Designing an antibody Fv against signal peptidase I

The target is signal peptidase I from Actinomycetota, possibly a single domain of it. The enzyme cuts signal peptides from exported proteins.

Target sequence: MLPLRRFVVDEDSMVPALHAGDRLIGLRMRTPRRGAIVCFPHPNRDDFWLVKRIMATPGDDVEIRNGDLSVNGRPSRDLKEDLRPLEPDGRWEVGSGEMFVLSDAHHSTRADSRKYGPVPIRGSYRVIGRTG

Starting Fv: VH: EVQLQESGPSLVKPSQTLSLTCSVTGDSVTNDVWSWIRKFPGNKLEYMGYILEDGSTYYHPSLKSRISITRDTSKNQYYLQLNSVTTEDTATYYCARNDMDYWGQGTSVTVSS VL: DIVLTQSPATLSVTPGDSVSLSCRASQSVDKELHWYQQKSHESPRLLIKYADELESGIPSRFSGSGSGTDFTLSINSVETEDFGMYFCQQSISLPVTFGGGTKLEIK

Computed backbone of the complex, before any changes:
């Protein structure tokens, strides 16, 4: 058994980087990296998976204010340029074993850390390849 | 059904390069993850590395300076190359698909002068 | 690297005995622990995946249990075809690693 898992994207929260129907290979992730794409279990739904971008890692302080994302008081370099401001305002501290994640198409959905707060690293997979 | 078969020399001299072939039938080497594993005398198993669908590779850190995994999609084969072998590389070598639920039958390699 | 320690190294039994094989991980592997059987002159065969999921085609006399660091493979009423080597393997991180094996042999 390898720490690899296949995923099929079934929605458009990560456009233009990923589209519905894309096939992914994920590697079991132990150490999150800002800017990486991750597949992880939905915090409140059994057997349901989400795909998002990691914006912050353990020990980081995250703020959305006036449409902008900052990490540790500095503008995030991992936020995809988007014509629409981020909403809602909020502040989060990323705990041990957690990560802060956003959709790339953040105006289309809030099904990310804006809704759930930081999410567990345990059981997540970093996207390392696409097959189709 | 998927089948894997290792082939290559059974005897290699120290300092030479060990080259092994895995022939795959029933699947394409471009459709999955393909691994090399070896079993030393005394039943110690070591995972050596893989090649992904897109041709990217992973190598065990202890082998990284000496190992290469490649493929030939036209022959539906993938390969192990291990440089600068020593007697410590004497083992049975296995190719395997995916989550290592499909293994070849193994090929015994002795490194000896 | 995550070290897997299997015990006992050798287990001598009579067919019909029930046995348990131990695998201990140097750190938590959650349920990412798998069991393989390797008979003489054969390739390894996957028996149990994710600590307790029986692989398709494997007899129900095999079962697995455990989570975290301590894992057990159980064989209810050993049959003559069960003699051979048994390996545990973790898949929580690369490089994946194997235990040193337990040899199950006829008494």
């Amino acid at each position: 058994m390898l720490p690899l898992r296949r995923f099929v994207v079934d929605e458009d929260s990560m456009v233009p980087a990923l589209h519905a129907g894309d096939r992914l290979i994920g590697l079991r992730m132990r150490t999150p990296r800002r800017g990486a794409i991750v597949c992880f279990p939905h915090p409140n739904r059994d057997d349901f998976w989400l795909v998002k971008r990691i914006m912050a890692t353990p020990g980081d302080d995250v703020e959305i204010r006036n449409g902008d994302l900052s990490v540790n008081g500095r503008p995030s370099r991992d936020l995809k340029e988007d014509l629409r401001p981020l909403e809602p305002d909020g502040r989060w501290e990323v705990g041990s074993g957690e990560m802060f994640v956003l959709s790339d198409a953040h105006h289309s959905t809030r099904a990310d850390s804006r809704k759930y707060g930081p999410v567990p690293i345990r059981g997540s997979y970093r996207v390392i390849g696409r097959t189709g | 059904e998927v089948q894997l078969q290792e082939s290559g020399p059974s005897l290699v001299k120290p300092s030479q390069t060990l080259s092994l072939t895995c022939s795959v039938t029933g699947d394409s080497v471009t459709n999955d993850v393909w691994s090399w594993i070896r079993k030393f005398p005394g039943n110690k198993l070591e995972y050596m590395g893989y090649i992904l669908e897109d041709g990217s590779t992973y190598y065990h850190p202890s082998l990284k300076s000496r190992i290469s995994i490649t493929r030939d999609t036209s022959k539906n084969q993938y390969y192990l190359q291990l440089n600068s072998v020593t007697t410590e590389d004497t083992a049975t070598y296995y190719c395997a698909r995916n989550d290592m639920d499909y293994w070849g039958q193994g090929t015994s390699v002795t490194v000896s002068s | 690297d995550i070290v897997l320690t299997q015990s006992p190294a050798t287990l001598s039994v009579t067919p019909g005995d029930s046995v348990s094989l131990s695998c201990r991980a140097s750190q938590s592997v959650d349920k990412e622990l798998h069991w393989y059987q390797q008979k003489s002159h054969e390739s390894p065969r996957l028996l149990i995946k994710y600590a307790d999921e029986l692989e398709s085609g494997i007899p129900s006399r095999f079962s697995g249990s455990g989570s975290g660091t301590d894992f057990t493979l159980s064989i209810n009423s050993v049959e003559t075809e069960d003699f051979g080597m048994y390996f545990c393997q973790q898949s929580i991180s690369l490089p994946v690693t194997f235990g040193g094996g337990t040899k199950l042999e006829i008494k």

The site comprises loop residues M1, L2, P3, R30 and R122, and strand residues L4, R6, I25, L27, R28 and I128 through T131. Binder residues carry VH or VL and are numbered sequentially along each chain; unprefixed residues are the target's. Every structure, gain, loss and tie here is computed rather than measured. The baseline is the best design so far, initially the starting Fv.

1. VL S91 rests against M1 and L2, while VL I92 grazes P3, R28 and R30. Does predicted binding survive VL S91I and VL I92E intact? No, it weakens sharply, and the baseline stays. No reliable pose emerges. A branched isoleucine may crowd M1 and L2, though the new glutamate could also be responsible.

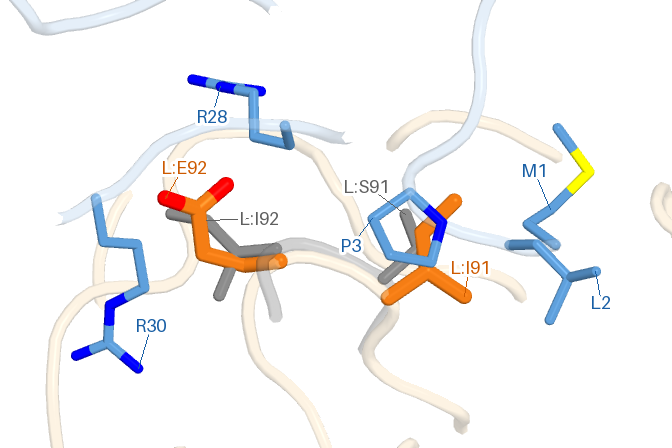
VL S91I and VL I92E are overlaid on the baseline pose near M1, L2, P3, R28 and R30, with old side chains gray, new ones orange and target residues blue. Each close-up shows one of several predicted models, with close polar atoms joined by dashes; the text follows the consensus of the predictions, so the two can differ.

2. VH N98 brushes L2, and VL L94 packs against P3 and L27. Do VH N98L and VL L94H favour or disfavour binding? They are predicted to do neither, so the baseline stays. VH L98 reaches L2, L4 and R6, and VH Y50 gains L2 and L4. However, VL H94 loses L27, VH L52 loses I128, and VH R97 sits near the like-charged R6. Gains and losses may cancel.

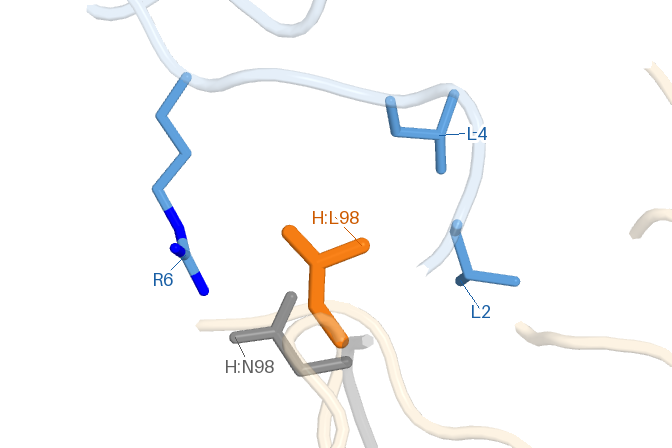
VH N98L is shown with L2, L4 and R6.

3. VL H34 lies against M1, and VL L94 against P3 and L27. Suppose VL H34V and VL L94I were present: would this be a poorer binder? Yes, a far poorer one in the prediction, and both are dropped. The complex has no dependable model. Valine may leave a gap beside M1, and isoleucine's earlier branch may fit less well than leucine's.

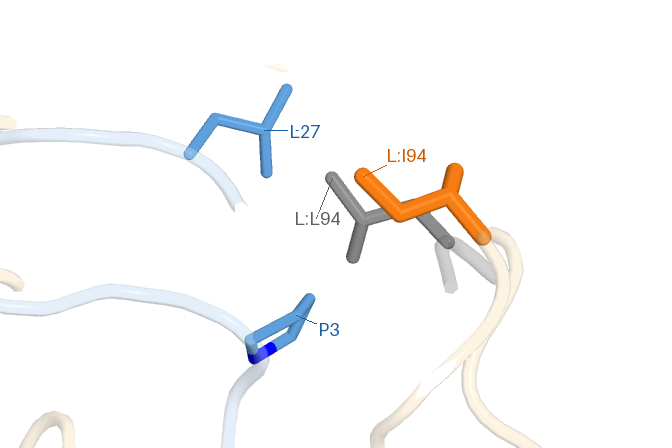
VL L94I is overlaid on the baseline pose beside P3 and L27.

4. VH M100 contacts M1, and VL D30 forms salt bridges with R28 and R122. Do VH M100F and VL D30E make a better, worse or equivalent binder? A better predicted binder, which becomes the baseline. VH F100 covers both M1 and L2, while VL E30 keeps both bridges and also packs against R122. The ring plausibly buries more nonpolar surface, and the longer acid adds reach without sacrificing charge. Either could explain the gain.

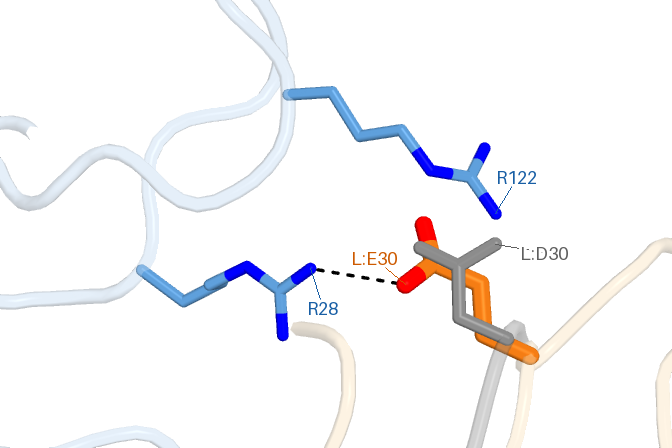
VL D30E is shown with R28 and R122.

5. In this baseline, VH D99 packs against M1 and VL S93 just reaches P3. Is the binder worse after VH D99G and VL S93Q? No, it is predicted to bind better, and both edits carry forward. VH G99 hardly meets M1, and VL Q93 only skims P3 and R30, so contacts do not explain the gain. Removing a charge beside the nonpolar methionine side chain might help.

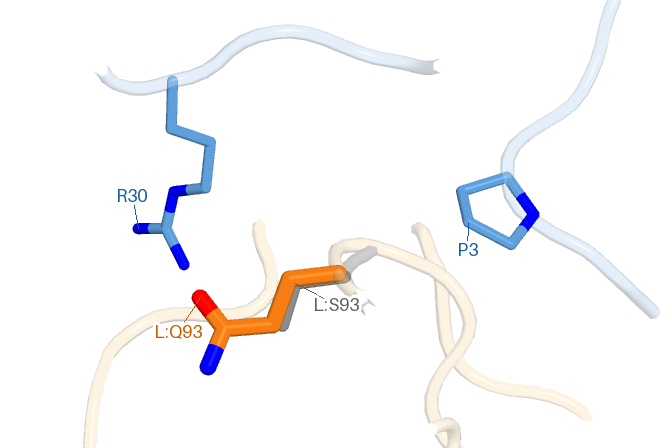
VL S93Q is shown with P3 and R30.

6. VH F100 covers M1 and L2, and VL L94 meets P3 and L27. Does predicted binding survive VH F100T and VL L94Q intact? No, it weakens, and the baseline holds. VH T100 loses L2 and scarcely reaches M1, although VL Q89 gains packing on M1. VL Q94 keeps both partners but brings a polar amide to them. Both edits probably reduce hydrophobic burial.

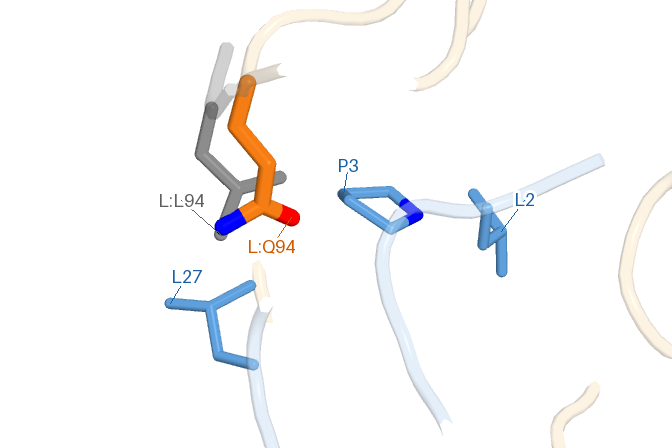
VL L94Q is shown with L2, P3 and L27.

7. VH F100 and VL S91 both press on M1 and L2. Do VH F100Y and VL S91Q favour or disfavour binding? They strongly disfavour it in the prediction and are discarded. The model finds no convincing placement. An added hydroxyl and a longer amide may overfill the space around the same two nonpolar residues.

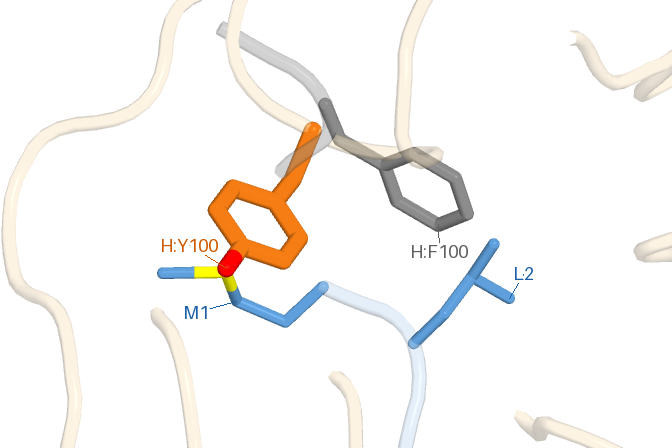
VH F100Y is overlaid on the baseline pose beside M1 and L2.

8. VL S28 has a backbone hydrogen bond to R30, and framework residue VL K49 touches M1. With VL S28Q and VL K49W, would this be a poorer binder? Yes, a much poorer one by prediction, leaving the baseline unchanged. VL Q28 has no lasting target contact. VL W49 still touches M1, while VH V33 gains L2 and VL Q89 gains packing on M1. The lost hydrogen bond or the indole's bulk may outweigh these additions.

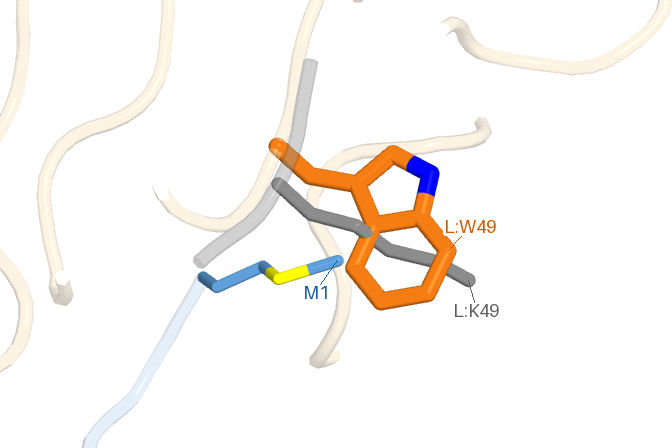
VL K49W is shown with M1.

9. VL Y50 packs against M1, and VL L94 against P3 and L27. Do VL Y50S and VL L94V make a better, worse or equivalent binder? A far worse predicted binder, which is set aside. Its pose is uncertain. Both side chains shrink, which probably leaves nonpolar target surface uncovered.

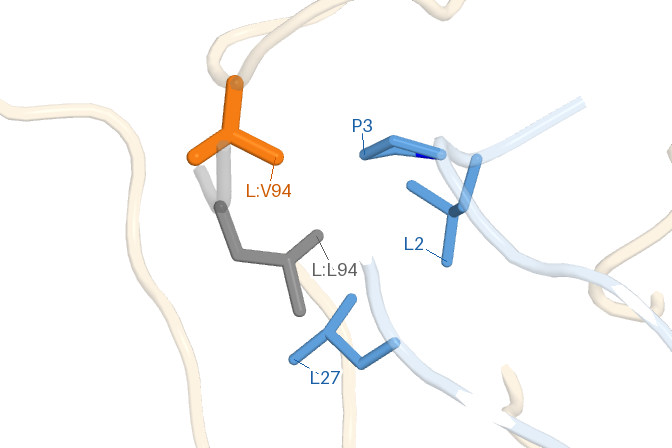
VL L94V is shown with L2, P3 and L27.

10. VH V33 sits against L4, and VH G99 barely meets M1. Is the binder worse after VH V33W and VH G99I? Yes, it is predicted to bind much worse, so neither is kept. No trustworthy pose results. Both edits add considerable bulk where there may be little room.

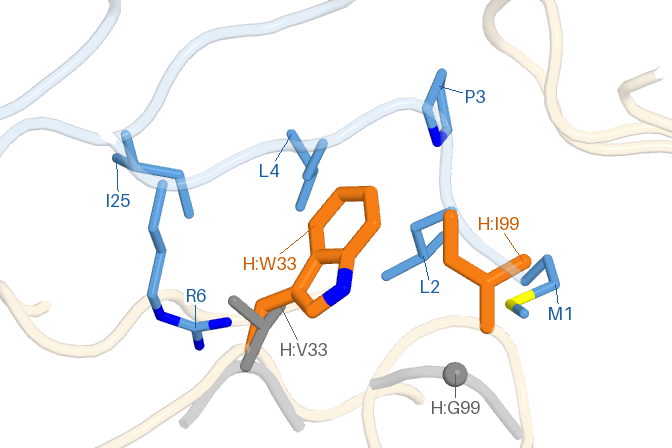
VH V33W and VH G99I are overlaid on the baseline pose near M1, L2, P3, L4, R6 and I25.

11. VH G99 grazes M1, and VL L94 contacts P3 and L27. Does predicted binding survive VH G99D and VL L94P intact? No, it falls steeply, without a settled pose, and the baseline stays. Earlier designs dock with aspartate at VH 99, so suspicion falls more on proline, which restricts the loop backbone and lacks leucine's reach.

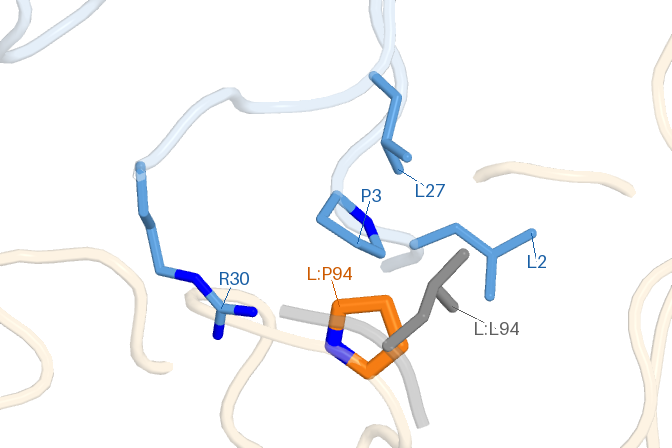
VL L94P is shown with L2, P3, L27 and R30.

12. VH G99 touches M1 lightly, while VL Y50 packs against it. Do VH G99I and VL Y50H favour or disfavour binding? They are predicted to disfavour it heavily and are dropped. The Fv cannot be placed with confidence. Isoleucine may crowd the loop, or the smaller, more polar histidine may cover M1 poorly.

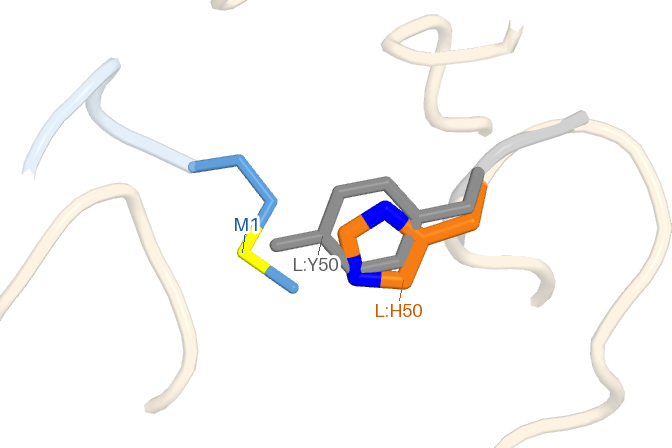
VL Y50H is overlaid on the baseline pose beside M1.

13. VH V33 contacts L4, and VH F100 contacts M1 and L2. Suppose VH V33Y and VH F100I were present: would this be a poorer binder? Yes, far poorer in the model, and the baseline stands. The docking is unreliable. Both aromatic edits at VH 33 accompany large losses, suggesting limited space, although isoleucine may also be a poor substitute for the ring at VH 100.

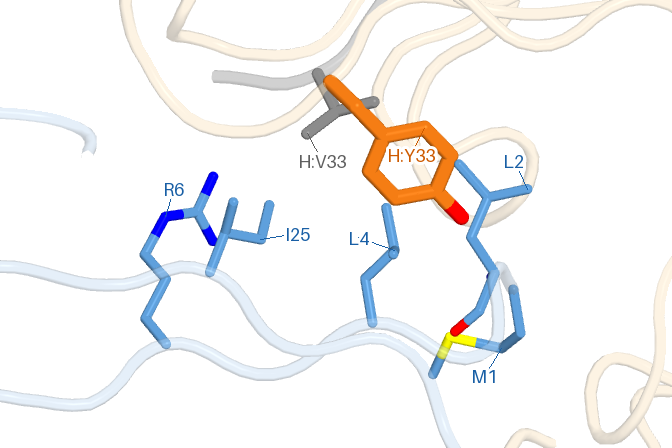
VH V33Y is overlaid on the baseline pose near M1, L2, L4, R6 and I25.

14. VH S35 brushes L2, and VH D54 brushes G129 and R130. Do VH S35M and VH D54Y make a better, worse or equivalent binder? A much worse predicted binder, so both are rejected. Yet VH M35 and VH N98 now pack against L2, and VH Y54 both packs against G129, R130 and T131 and hydrogen-bonds to their backbone. These contacts do not explain the loss, though the larger side chains might strain the fit.

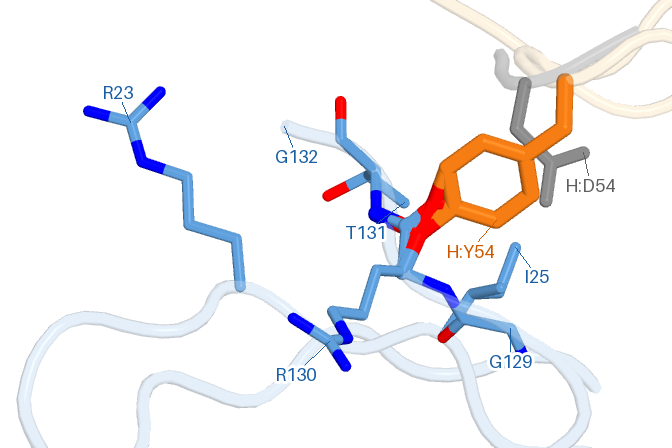
VH D54Y is shown with R23, I25 and G129 through G132.

15. In the baseline, VL E30 forms a salt bridge with R28 and leans on R122, while VL Q89 hydrogen-bonds to the M1 backbone. Is the binder worse after VL E30Y and VL Q89V? Yes, it is expected to bind far worse, and neither edit is kept. No firm pose is found. Tyrosine lacks the negative charge and valine's side chain cannot hydrogen-bond, so two polar anchors are probably lost.

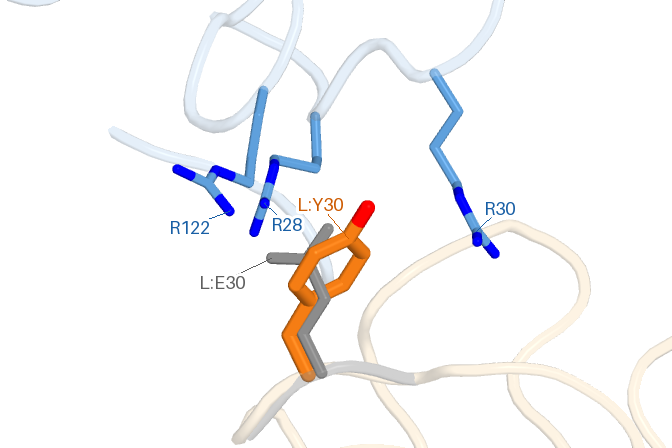
VL E30Y is overlaid on the baseline pose near R28, R30 and R122.

16. VL Y50 rests on M1, and VL S91 on M1 and L2. Does predicted binding survive VL Y50L and VL S91T intact? No, it weakens greatly, with no credible pose, and the baseline remains. Leucine lacks tyrosine's flat face, and even threonine's extra methyl may be too much at VL 91.

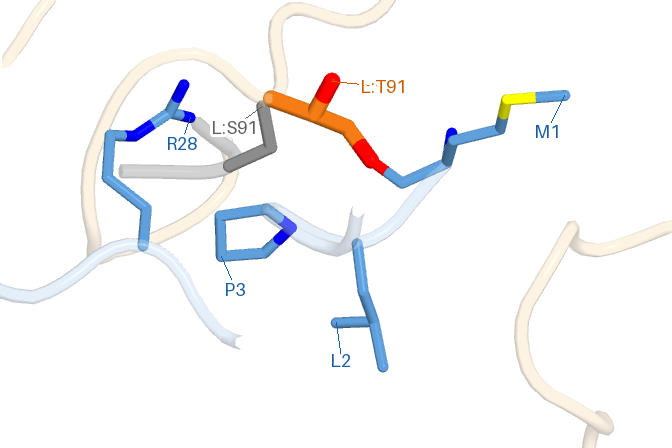
VL S91T is shown with M1, L2, P3 and R28.

17. VH D54 skims G129 and R130, and VL S28 has a backbone hydrogen bond to R30. Do VH D54N and VL S28D favour or disfavour binding? They favour it in the prediction, and both carry forward. VH N54 hydrogen-bonds to the R130 backbone, plausibly because an amide can donate where a carboxylate cannot. VL D28 retains the bond to R30 and may benefit from the nearby positive charge. Their separate contributions are unknown.

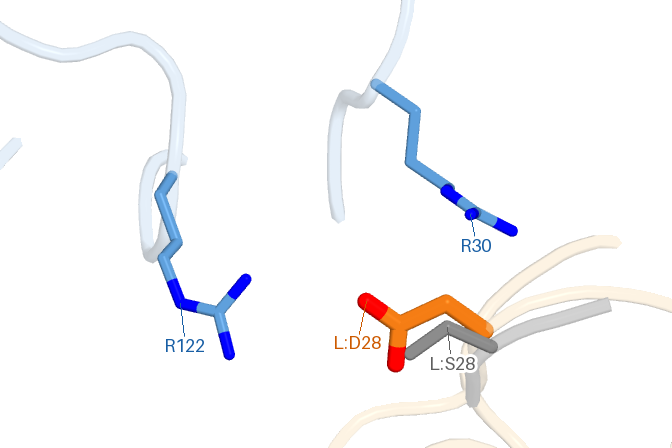
VL S28D is shown with R30 and R122.

Design 17 is the best overall, combining VH D54N, VH D99G, VH M100F, VL S28D, VL D30E and VL S93Q. It is predicted to bind far better than the start, with moderate confidence in the interface.

Final Fv: VH: EVQLQESGPSLVKPSQTLSLTCSVTGDSVTNDVWSWIRKFPGNKLEYMGYILENGSTYYHPSLKSRISITRDTSKNQYYLQLNSVTTEDTATYYCARNGFDYWGQGTSVTVSS VL: DIVLTQSPATLSVTPGDSVSLSCRASQDVEKELHWYQQKSHESPRLLIKYADELESGIPSRFSGSGSGTDFTLSINSVETEDFGMYFCQQSIQLPVTFGGGTKLEIK

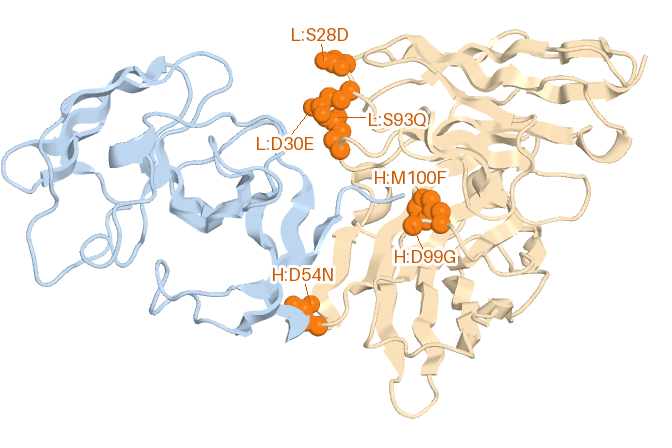
The final complex has the target in pale blue, the binder in pale orange and the side chains that differ from the start as orange spheres.

The predictions favour a close, largely nonpolar fit around the target's first four residues. VH F100, VL H34, VL Y50 and the small VL S91 surround M1, whose backbone hydrogen-bonds to VL Y36 and VL Q89. VH Y47, VH Y50 and VL V96 help cover L2. The compact VH V33 meets L4, VL L94 meets P3 and L27, and VH L52 meets I25 and I128.

Around this core, the models favour acids facing arginines: VH D32 and VH E53 at R6, VL E30 and VL E32 at R28, and VL E30 also at R122. Modest polar side chains suit the edges, where VL D28 and VL Q93 hydrogen-bond to R30 and VH N54 to the R130 backbone.

Because edits come in pairs, individual preferences remain inferences. The predictions argue against enlarging VL S91, placing aromatics at VH 33 or isoleucine at VH 99, replacing VL Y50, VL L94 or VH F100, and removing the polar anchors at VL 30 and VL 89. Extra contacts from bulkier side chains do not by themselves ensure a better predicted binder.